A minibinder against Halanaerobium SecB

A methionine, flanked in sequence by a glutamate and a lysine, places a flexible, sulfur-containing side chain midway along a highly charged strand of the target. That target is the preprotein translocase subunit SecB from Halanaerobium, and the binder is a 64-residue miniprotein. All structures and binding outcomes here come from computational prediction, and none has been measured in an experiment.

Target sequence: METINFKDSIIELKNVEYKNIGISQDIIDDIEKDKEFSIEMKTEDNYKIQELNENHVTLEYKRKKYFIPESFYEIEIIVTINYNLECEDPDLDEVKEDIDKNKKQLLLPASTQASLLIAQLTNVDTNKIPDFDPPFYKG

Starting binder: EDFDFDFPSTPTLKLNKKKKRAKIEDDDGKVVLEFDADGLKIVDEDPDGSFIFLLLIVLRLLRN

In silico complex, binder last:
């Protein structure tokens, strides 16, 4: 099979959800009783192949960010990134393999936009404390 | 069909306001940042902004 090239990315913001939650009552109760409390910050990233054919790949990237116990904010961002495939008569199973192997690089433009948007949203709403997510994933 | 990513960062803030103690731990429970009576100690480097956000929350909660 010929080498598969993913070219000319086009990024599209599909959805932004932001919930202002504040501080959970459990944490407020702990503060009032001078107890130790803990807050876990969760980031969930996933993607799916939304469309794949001989000429085109659309990847949908989703980032969800929230806290346990429920505090501060909850954010969900959905971004699509579209690539042209430069390969004659590609084997679509091999294209899926290449996407999985190179997902960090292929999703980087989308994840970068998500990180920027999260910083903008949190800077405006959460008492001017921006949450600067890195654009790439650990792994 | 959905594909989960490689492991997102899930730091945990542990804070006692009365004792003025705070810790930020990574997914493995490793302490990244520690604050107590001796001051602030950064125990490990954390390159993402979650560390900075949680640090600023610590400073707000402990100084107010």
């Amino acid at each position: 099979m010929e080498t598969i090239n993913f070219k000319d990315s086009i990024i599209e913001l599909k959805n932004v959800e932001y919930k202002n939650i504040g501080i959970s009552q459990d944490i407020i109760d702990d503060i009032e009783k001078d107890k130790e409390f803990s807050i876990e910050m969760k980031t969930e990233d996933n993607y799916k192949i939304q469309e794949l054919n001989e000429n085109h790949v659309t990847l949908e990237y989703k980032r969800k960010k929230y806290f346990i116990p429920e505090s501060f904010y909850e954010i969900e961002i959905i971004v699509t990134i579209n690539y042209n495939l430069e390969c004659e008569d590609p084997d679509l199973d091999e294209v899926k393999e290449d996407i999985d192997k190179n997902k960090k690089q292929l999703l980087l433009p989308a994840s970068t936009q998500a990180s920027l948007l999260i910083a903008q949203l949190t800077n405006v709403d959460t008492n001017k404390i921006p949450d600067f997510d890195p654009p790439f994933y650990k792994g | 069909e959905d594909f989960d990513f490689d492991f997102p960062s899930t730091p945990t803030l542990k804070l006692n306001k009365k004792k003025k103690r705070a810790k930020i731990e990574d997914d493995d429970g490793k302490v990244v940042l520690e604050f107590d009576a001796d001051g602030l100690k950064i125990v490990d480097e954390d390159p993402d902004g979650s560390f900075i956000f949680l640090l600023l929350i610590v400073l707000r909660l402990l100084r107010n």

Each variant is made from the parent sequence, meaning the best design so far, and is compared with it. Swaps always refer to binder residues. The starting binder, which is the first parent sequence, cannot be placed on the target with any confidence.

1. F5E/K14M/D48V changes two loop residues and one in the binder's first strand, and predicted affinity falls. The swaps trade an aromatic ring for a negative charge at position 5 and replace charges with hydrophobic side chains at 14 and 48. Neither the parent sequence nor the variant has a dependable placement, so contacts cannot explain the decline, and it cannot be assigned to any one swap.

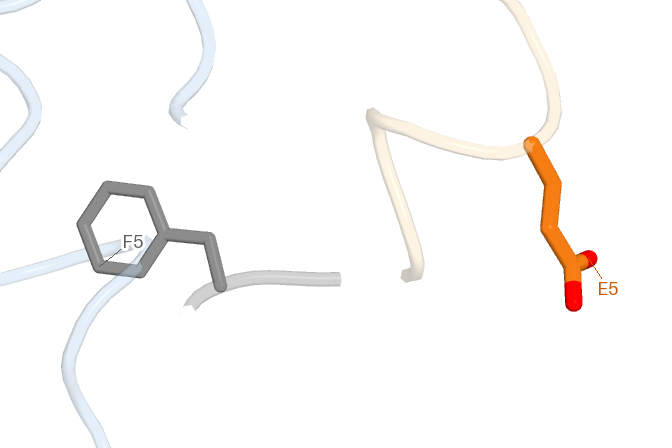
Close-up of F5E with the old binder laid onto the new pose and no target residue near enough to draw; in the close-ups, the old side chain is gray, the new one orange and target residues blue. Only one of the repeated predictions is pictured each time, with dashes for its possible hydrogen bonds; a bond that most other predictions lack is treated as absent in the text.

2. K14L, in the first strand, is predicted to be neutral. Leucine removes the positive charge of lysine and offers a branched hydrocarbon in its place. The binder's position on the target remains uncertain, and with no clear gain the swap is not kept.

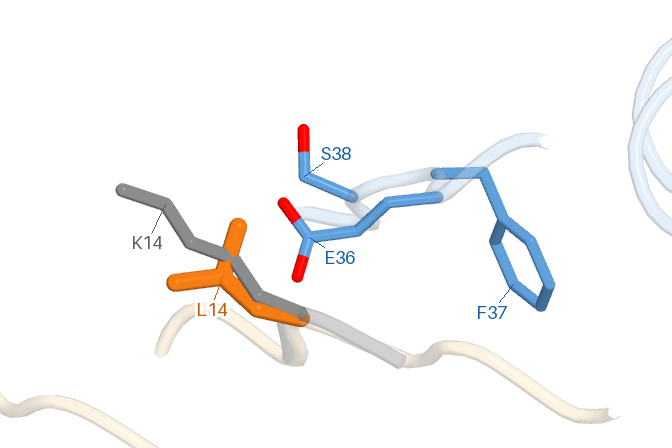
K14L, shown with target Glu36, Phe37 and Ser38.

3. K14V, at the same strand position, is predicted to weaken binding. Valine generally suits strands, but that preference brings no benefit here. Loss of the charge alone is an unlikely cause, since leucine is tolerated. Valine's shorter, beta-branched shape may matter, though there is no reliable complex against which to check the idea.

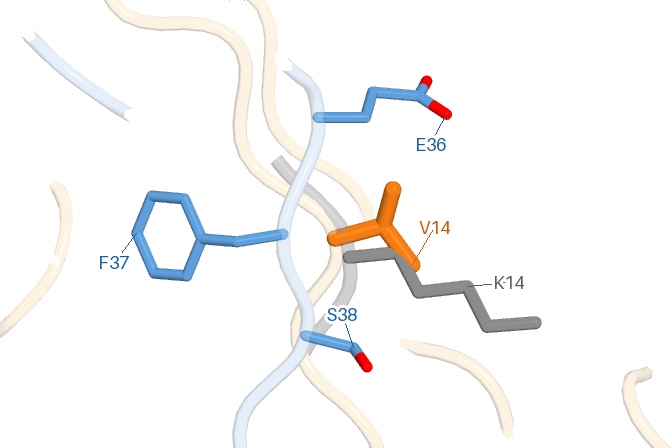
K14V, shown with target Glu36, Phe37 and Ser38.

4. F5L/L13I/G49M leaves predicted affinity about where it was. Loop position 5 and strand position 13 stay hydrophobic while changing shape, and loop position 49 gains a side chain. The binding mode is still unresolved. The swaps could each be harmless or could offset one another, and none is carried forward.

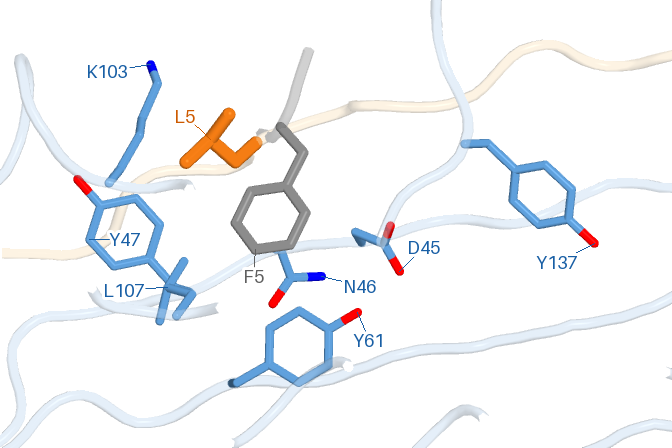
The F5L swap among target Asp45, Asn46, Tyr47, Tyr61, Lys103, Leu107 and Tyr137.

5. D4E, in the binder's N-terminal loop, is predicted to be deleterious. Glutamate keeps the negative charge and holds it one methylene farther from the backbone. With no trustworthy contacts before or after, the cost of this conservative swap is unexplained.

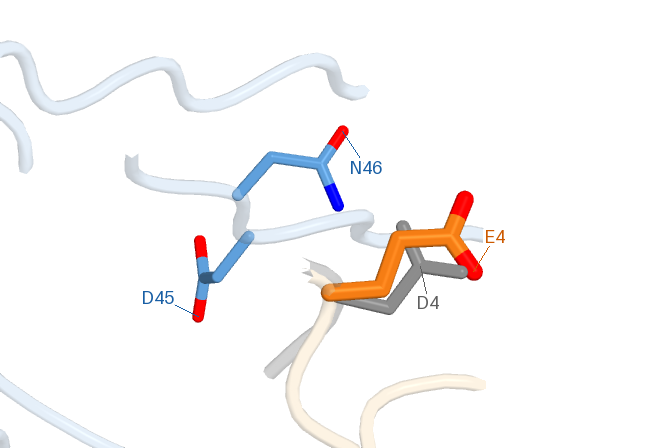
D4E beside target Asp45 and Asn46.

6. With L15Y, in the first strand, predicted affinity falls. An aliphatic side chain gives way to a larger aromatic ring with a polar hydroxyl. Either the bulk or the polarity could be unwelcome, but the placement is too uncertain to tell.

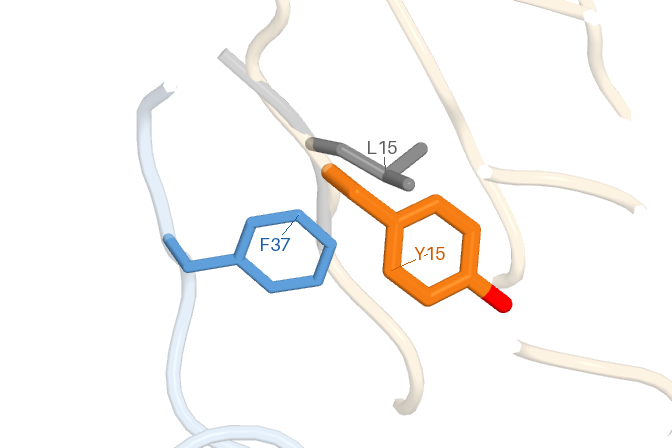
L15Y beside target Phe37.

7. F3M, near the N terminus, is predicted to weaken binding. Methionine keeps this loop position hydrophobic while replacing a rigid ring with a flexible chain. Neither design docks convincingly, so no particular contact accounts for the result.

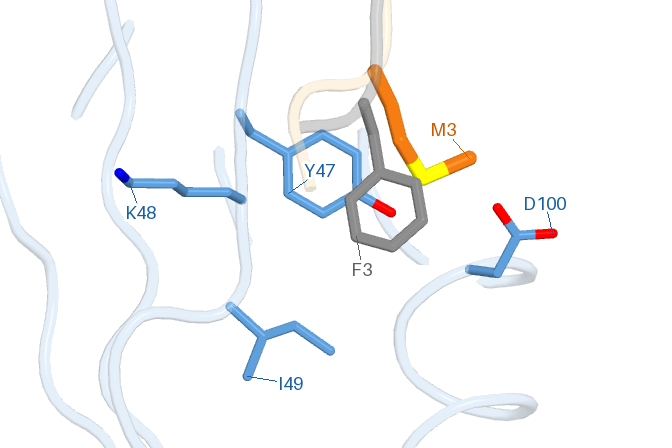
F3M with target Tyr47, Lys48, Ile49 and Asp100.

8. L13M, in the first strand, lowers predicted affinity. The two side chains are similar in size, but methionine is unbranched and has more freedom to lose on burial. That is a possible cost, although no dependable interface is available to support it.

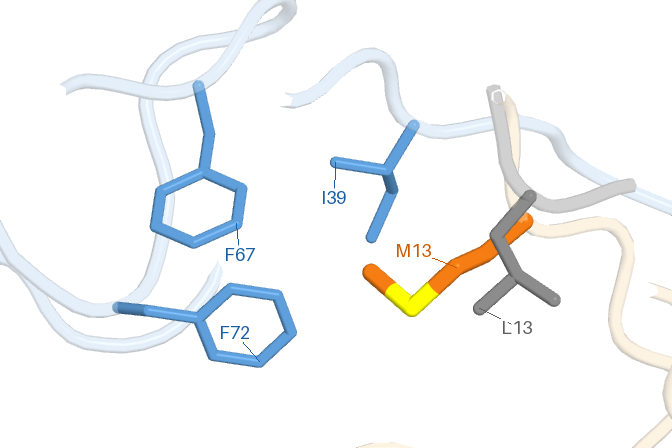
L13M with target Ile39, Phe67 and Phe72.

9. F3E is predicted to be deleterious. It removes an aromatic ring from the N-terminal loop and adds a negative charge to an already acidic stretch. Methionine also fares worse than phenylalanine here, which hints that the ring is useful in this background. The binder still has no settled position, and the starting design remains the parent sequence.

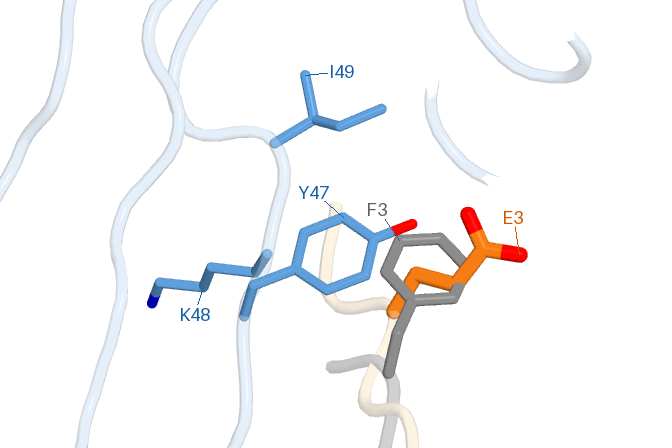
F3E with target Tyr47, Lys48 and Ile49.

10. With P8K, in the first strand, predicted affinity rises. The binder now takes a credible position, with that strand paired alongside the target strand running from Phe37 through Asp45. Binder Lys8 itself only grazes target Thr43 and Glu44, so its direct contacts explain little. A likelier reason lies in the backbone: proline has no amide hydrogen and tends to distort strands, and its removal may allow regular pairing. A positive charge near target Glu44 could also help, though no salt bridge is seen. This variant becomes the parent sequence.

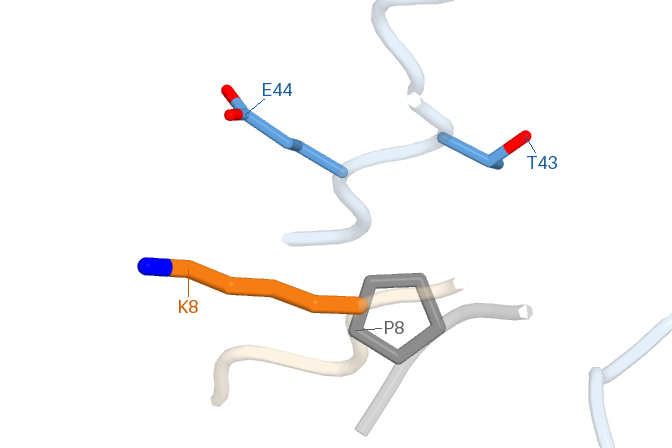
P8K beside target Thr43 and Glu44.

11. D4L, in the N-terminal loop, is predicted to weaken binding. The aspartate brushes target Tyr47, and the leucine makes similarly faint contact with target Asn46 and Tyr47. The clearer changes are distant. Binder Lys18 loses its salt bridge to target Asp34, binder Lys14 leaves target Glu36, and binder Phe53 exchanges contact with target Phe67 for Pro130. Glutamate and leucine both fare worse than aspartate at position 4, so charge alone seems not to be the issue, and the local contacts offer no explanation.

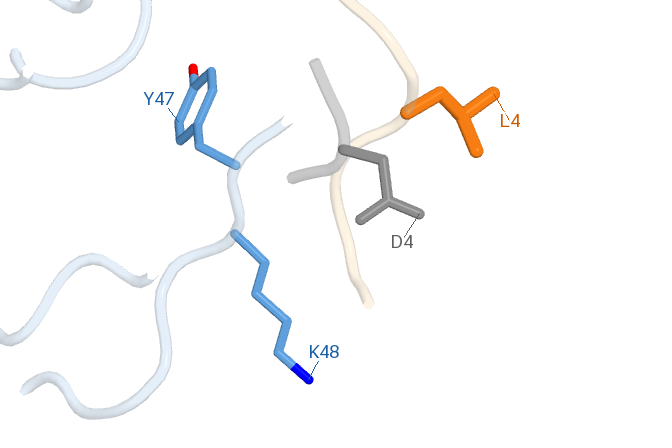
D4L beside target Tyr47 and Lys48.

12. F7L, at the start of the first strand, makes predicted affinity fall sharply. In the parent sequence, Phe7 forms a backbone hydrogen bond with target Asp45 and rests against target Asp45 and Phe136. With leucine, the whole binder loses its reliable placement. A branched side chain may fit this spot less well than a flat ring and disturb the neighboring strand pairing, but that does not establish that a ring is required.

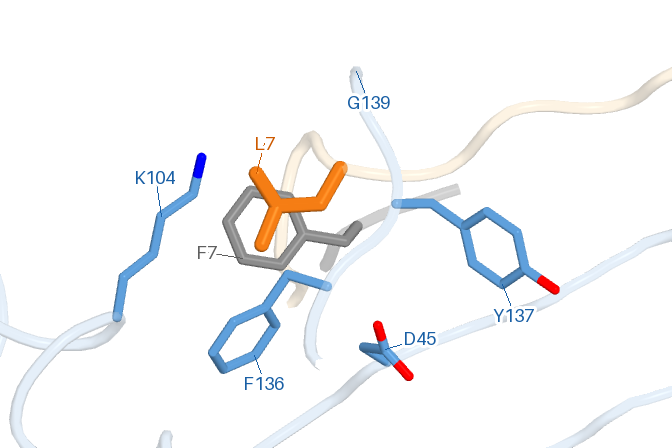
F7L among target Asp45, Lys104, Phe136, Tyr137 and Gly139.

13. N16P, toward the other end of that strand, is predicted to be strongly deleterious. Binder Asn16 lies against target Glu36, whereas the proline variant has no well-defined binding mode. Proline removes an amide hydrogen and restricts the backbone, which plausibly disrupts this end of the paired strand. That reading agrees with the benefit of removing proline at position 8.

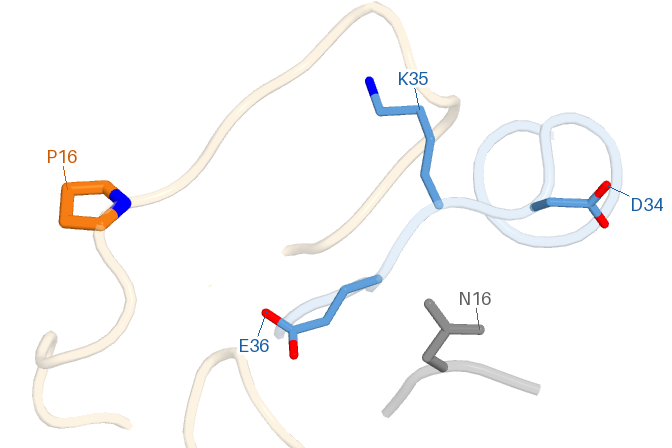
N16P, with the variant laid onto the earlier design's pose, near target Asp34, Lys35 and Glu36.

14. P11Y, in the middle of the first strand, is predicted to strengthen binding. The proline already makes a backbone hydrogen bond with target Met41 and sits against that residue. Tyrosine keeps the bond and reaches target Tyr137 with its side chain. Elsewhere, binder Thr10 gains a hydrogen bond to target Lys42 and binder Lys17 meets target Ile31, while binder Lys14 leaves target Ser38 and binder Phe53 leaves target Met41 and Tyr73. The gain may come from a more regular strand, from the aromatic contact, or from both. P11Y joins P8K in the parent sequence.

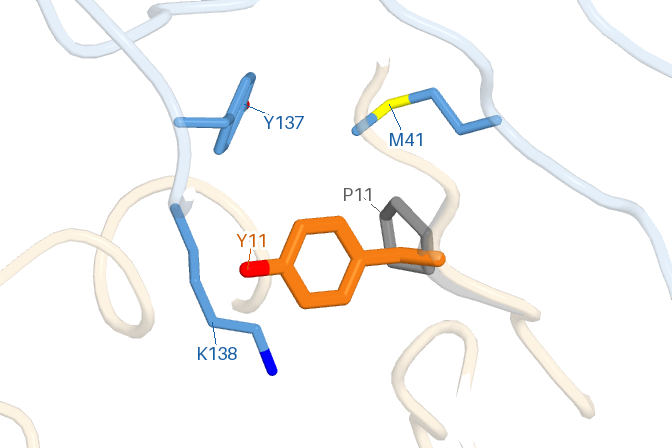
P11Y with target Met41, Tyr137 and Lys138.

15. E1Q/F3E/F7G, spanning the N-terminal loop and the start of the strand, is predicted to be beneficial. Binder Glu1 only skims target Lys48, and Gln1 has no lasting partner. Binder Phe3 lies against target Asn46, Tyr47, Lys48, Glu60 and Lys62, whereas Glu3 just reaches Asn46. Binder Gly7 keeps the backbone hydrogen bond to target Asp45 but gives up the contact that Phe7 makes with target Lys104 in this parent sequence. Binder Phe5 and Tyr11 also part from target Lys103 and Tyr137, respectively. In return, binder Leu13 meets target Phe37, binder Ser50 hydrogen-bonds to target Lys138, and binder Phe53 regains target Met41. Shedding bulky groups at one end may let the rest of the binder settle more favorably. No single swap can take the credit, particularly as F3E alone is unfavorable in the starting design. Position 7 evidently can do without a ring in this setting, despite the result with leucine. All three swaps enter the parent sequence.

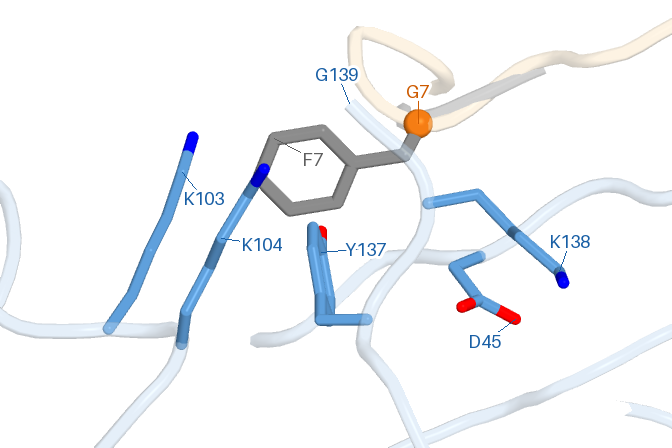
The F7G swap among target Asp45, Lys103, Lys104, Tyr137, Lys138 and Gly139.

16. With L13A, in the paired strand, predicted affinity falls. Leucine nestles against target Phe37 and Ile39 and forms a backbone hydrogen bond with Ile39, while alanine retains only the bond. Binder Thr10 and Lys14 also lose their respective contacts with target Glu40 and Glu36, and the salt bridge from binder Lys18 to target Asp34 disappears. The inference is that backbone pairing benefits from a side chain large enough to cover the adjacent hydrophobic patch. Leu13 stays.

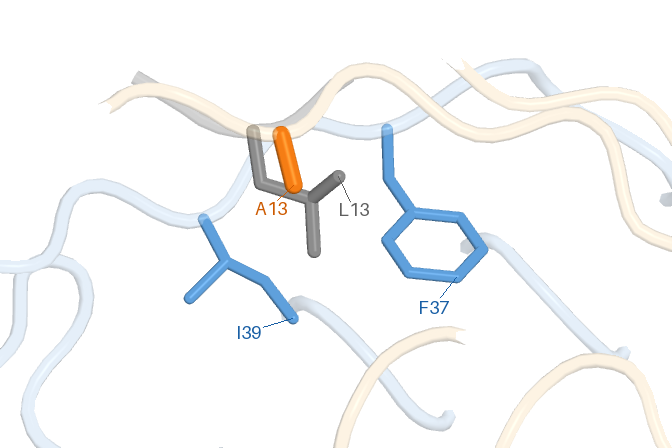
L13A beside target Phe37 and Ile39.

17. S50P, in the loop just before the binder's helix, is predicted to be deleterious. Serine hydrogen-bonds to target Lys138, whereas proline lacks that bond and leans on target Met41 and Tyr137. The strand contacts shift too. Binder Ser9 gains target Tyr137, and binder Asn16 leaves target Glu36 to touch Lys35 and hydrogen-bond with Asp34. Binder Leu13 and Leu15 both lose their packing against target Phe37. The new contacts apparently do not make up for the lost polar bond and hydrophobic cover.

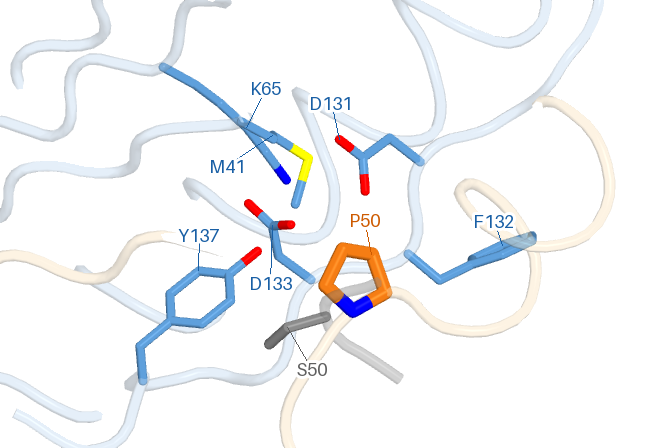
S50P, with the old binder laid onto the new pose, among target Met41, Lys65, Asp131, Phe132, Asp133 and Tyr137.

18. S50G, at the same loop position, is predicted to weaken binding. The hydrogen bond to target Lys138 is lost, and glycine makes only glancing contact with target Met41 and Pro134. Binder Ser9 picks up target Lys138 and binder Phe53 picks up target Thr126, but binder Leu13 again separates from target Phe37. Since rigid proline and flexible glycine share these losses, serine's hydrogen bonding is a more plausible explanation than loop stiffness alone. Ser50 stays.

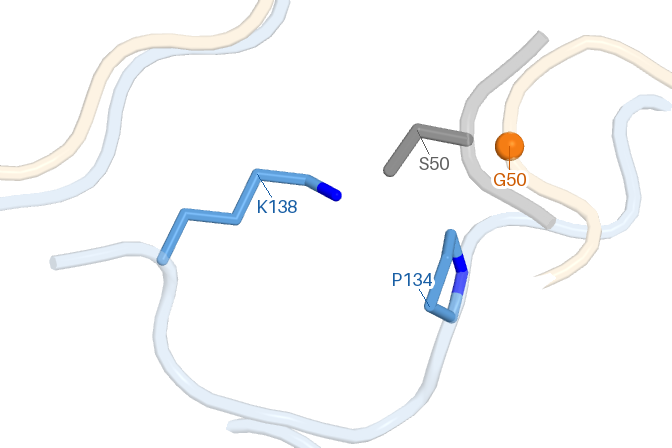
S50G beside target Pro134 and Lys138.

The best design overall is variant 15, which carries E1Q/F3E/F7G/P8K/P11Y relative to the start. Its predicted binding is far stronger than that of the starting binder, and its interface is modelled with confidence.

Final binder: QDEDFDGKSTYTLKLNKKKKRAKIEDDDGKVVLEFDADGLKIVDEDPDGSFIFLLLIVLRLLRN

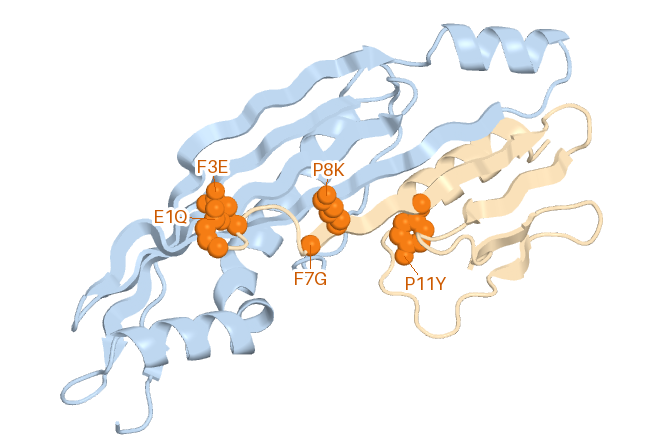
The whole final complex, with the target pale blue, the binder pale orange and the side chains that differ from the start as orange spheres.

The predictions favor a binder that lays a regular strand alongside the target's own. Binder Gly7, Ser9, Tyr11, Leu13 and Leu15 form backbone hydrogen bonds with target Asp45, Thr43, Met41, Ile39 and Phe37, respectively. Sizeable hydrophobic side chains accompany this pairing: binder Tyr11 rests on target Met41 in the final complex, Leu13 covers target Phe37 and Ile39, and Leu15 also meets Phe37. Polar groups complete the arrangement, with binder Thr10 hydrogen-bonded to target Lys42 and salt bridges at either end, from binder Asp6 to target Lys103 and from binder Lys18 to target Asp34.

The binder's helix supplies a second, largely hydrophobic surface. Its Phe53 sits among target Met41, Phe67, Phe72, Tyr73, Ile129 and Asp131. Binder Ile52, Leu54, Leu56, Ile57 and Leu61 spread over target Phe37, Met41, Phe72, Ile129 and Phe132, and binder Arg60 hydrogen-bonds to the backbone of target Asn127. No variant changes the helix, Thr10 or the salt-bridging residues, so their value is inferred from the modelled structure alone.

Among the side chains tried, the predictions favor lysine at binder position 8, tyrosine at 11, leucine at 13 and 15, aspartate at 4 and a small hydrogen-bonding serine at 50. Glycine at 7 is supported only together with E1Q/F3E, and leucine there is strongly disfavored in the one background tested. They argue against trimming Leu13 to alanine, against giving up the Ser50 hydrogen bond and, most consistently, against proline in the pairing strand.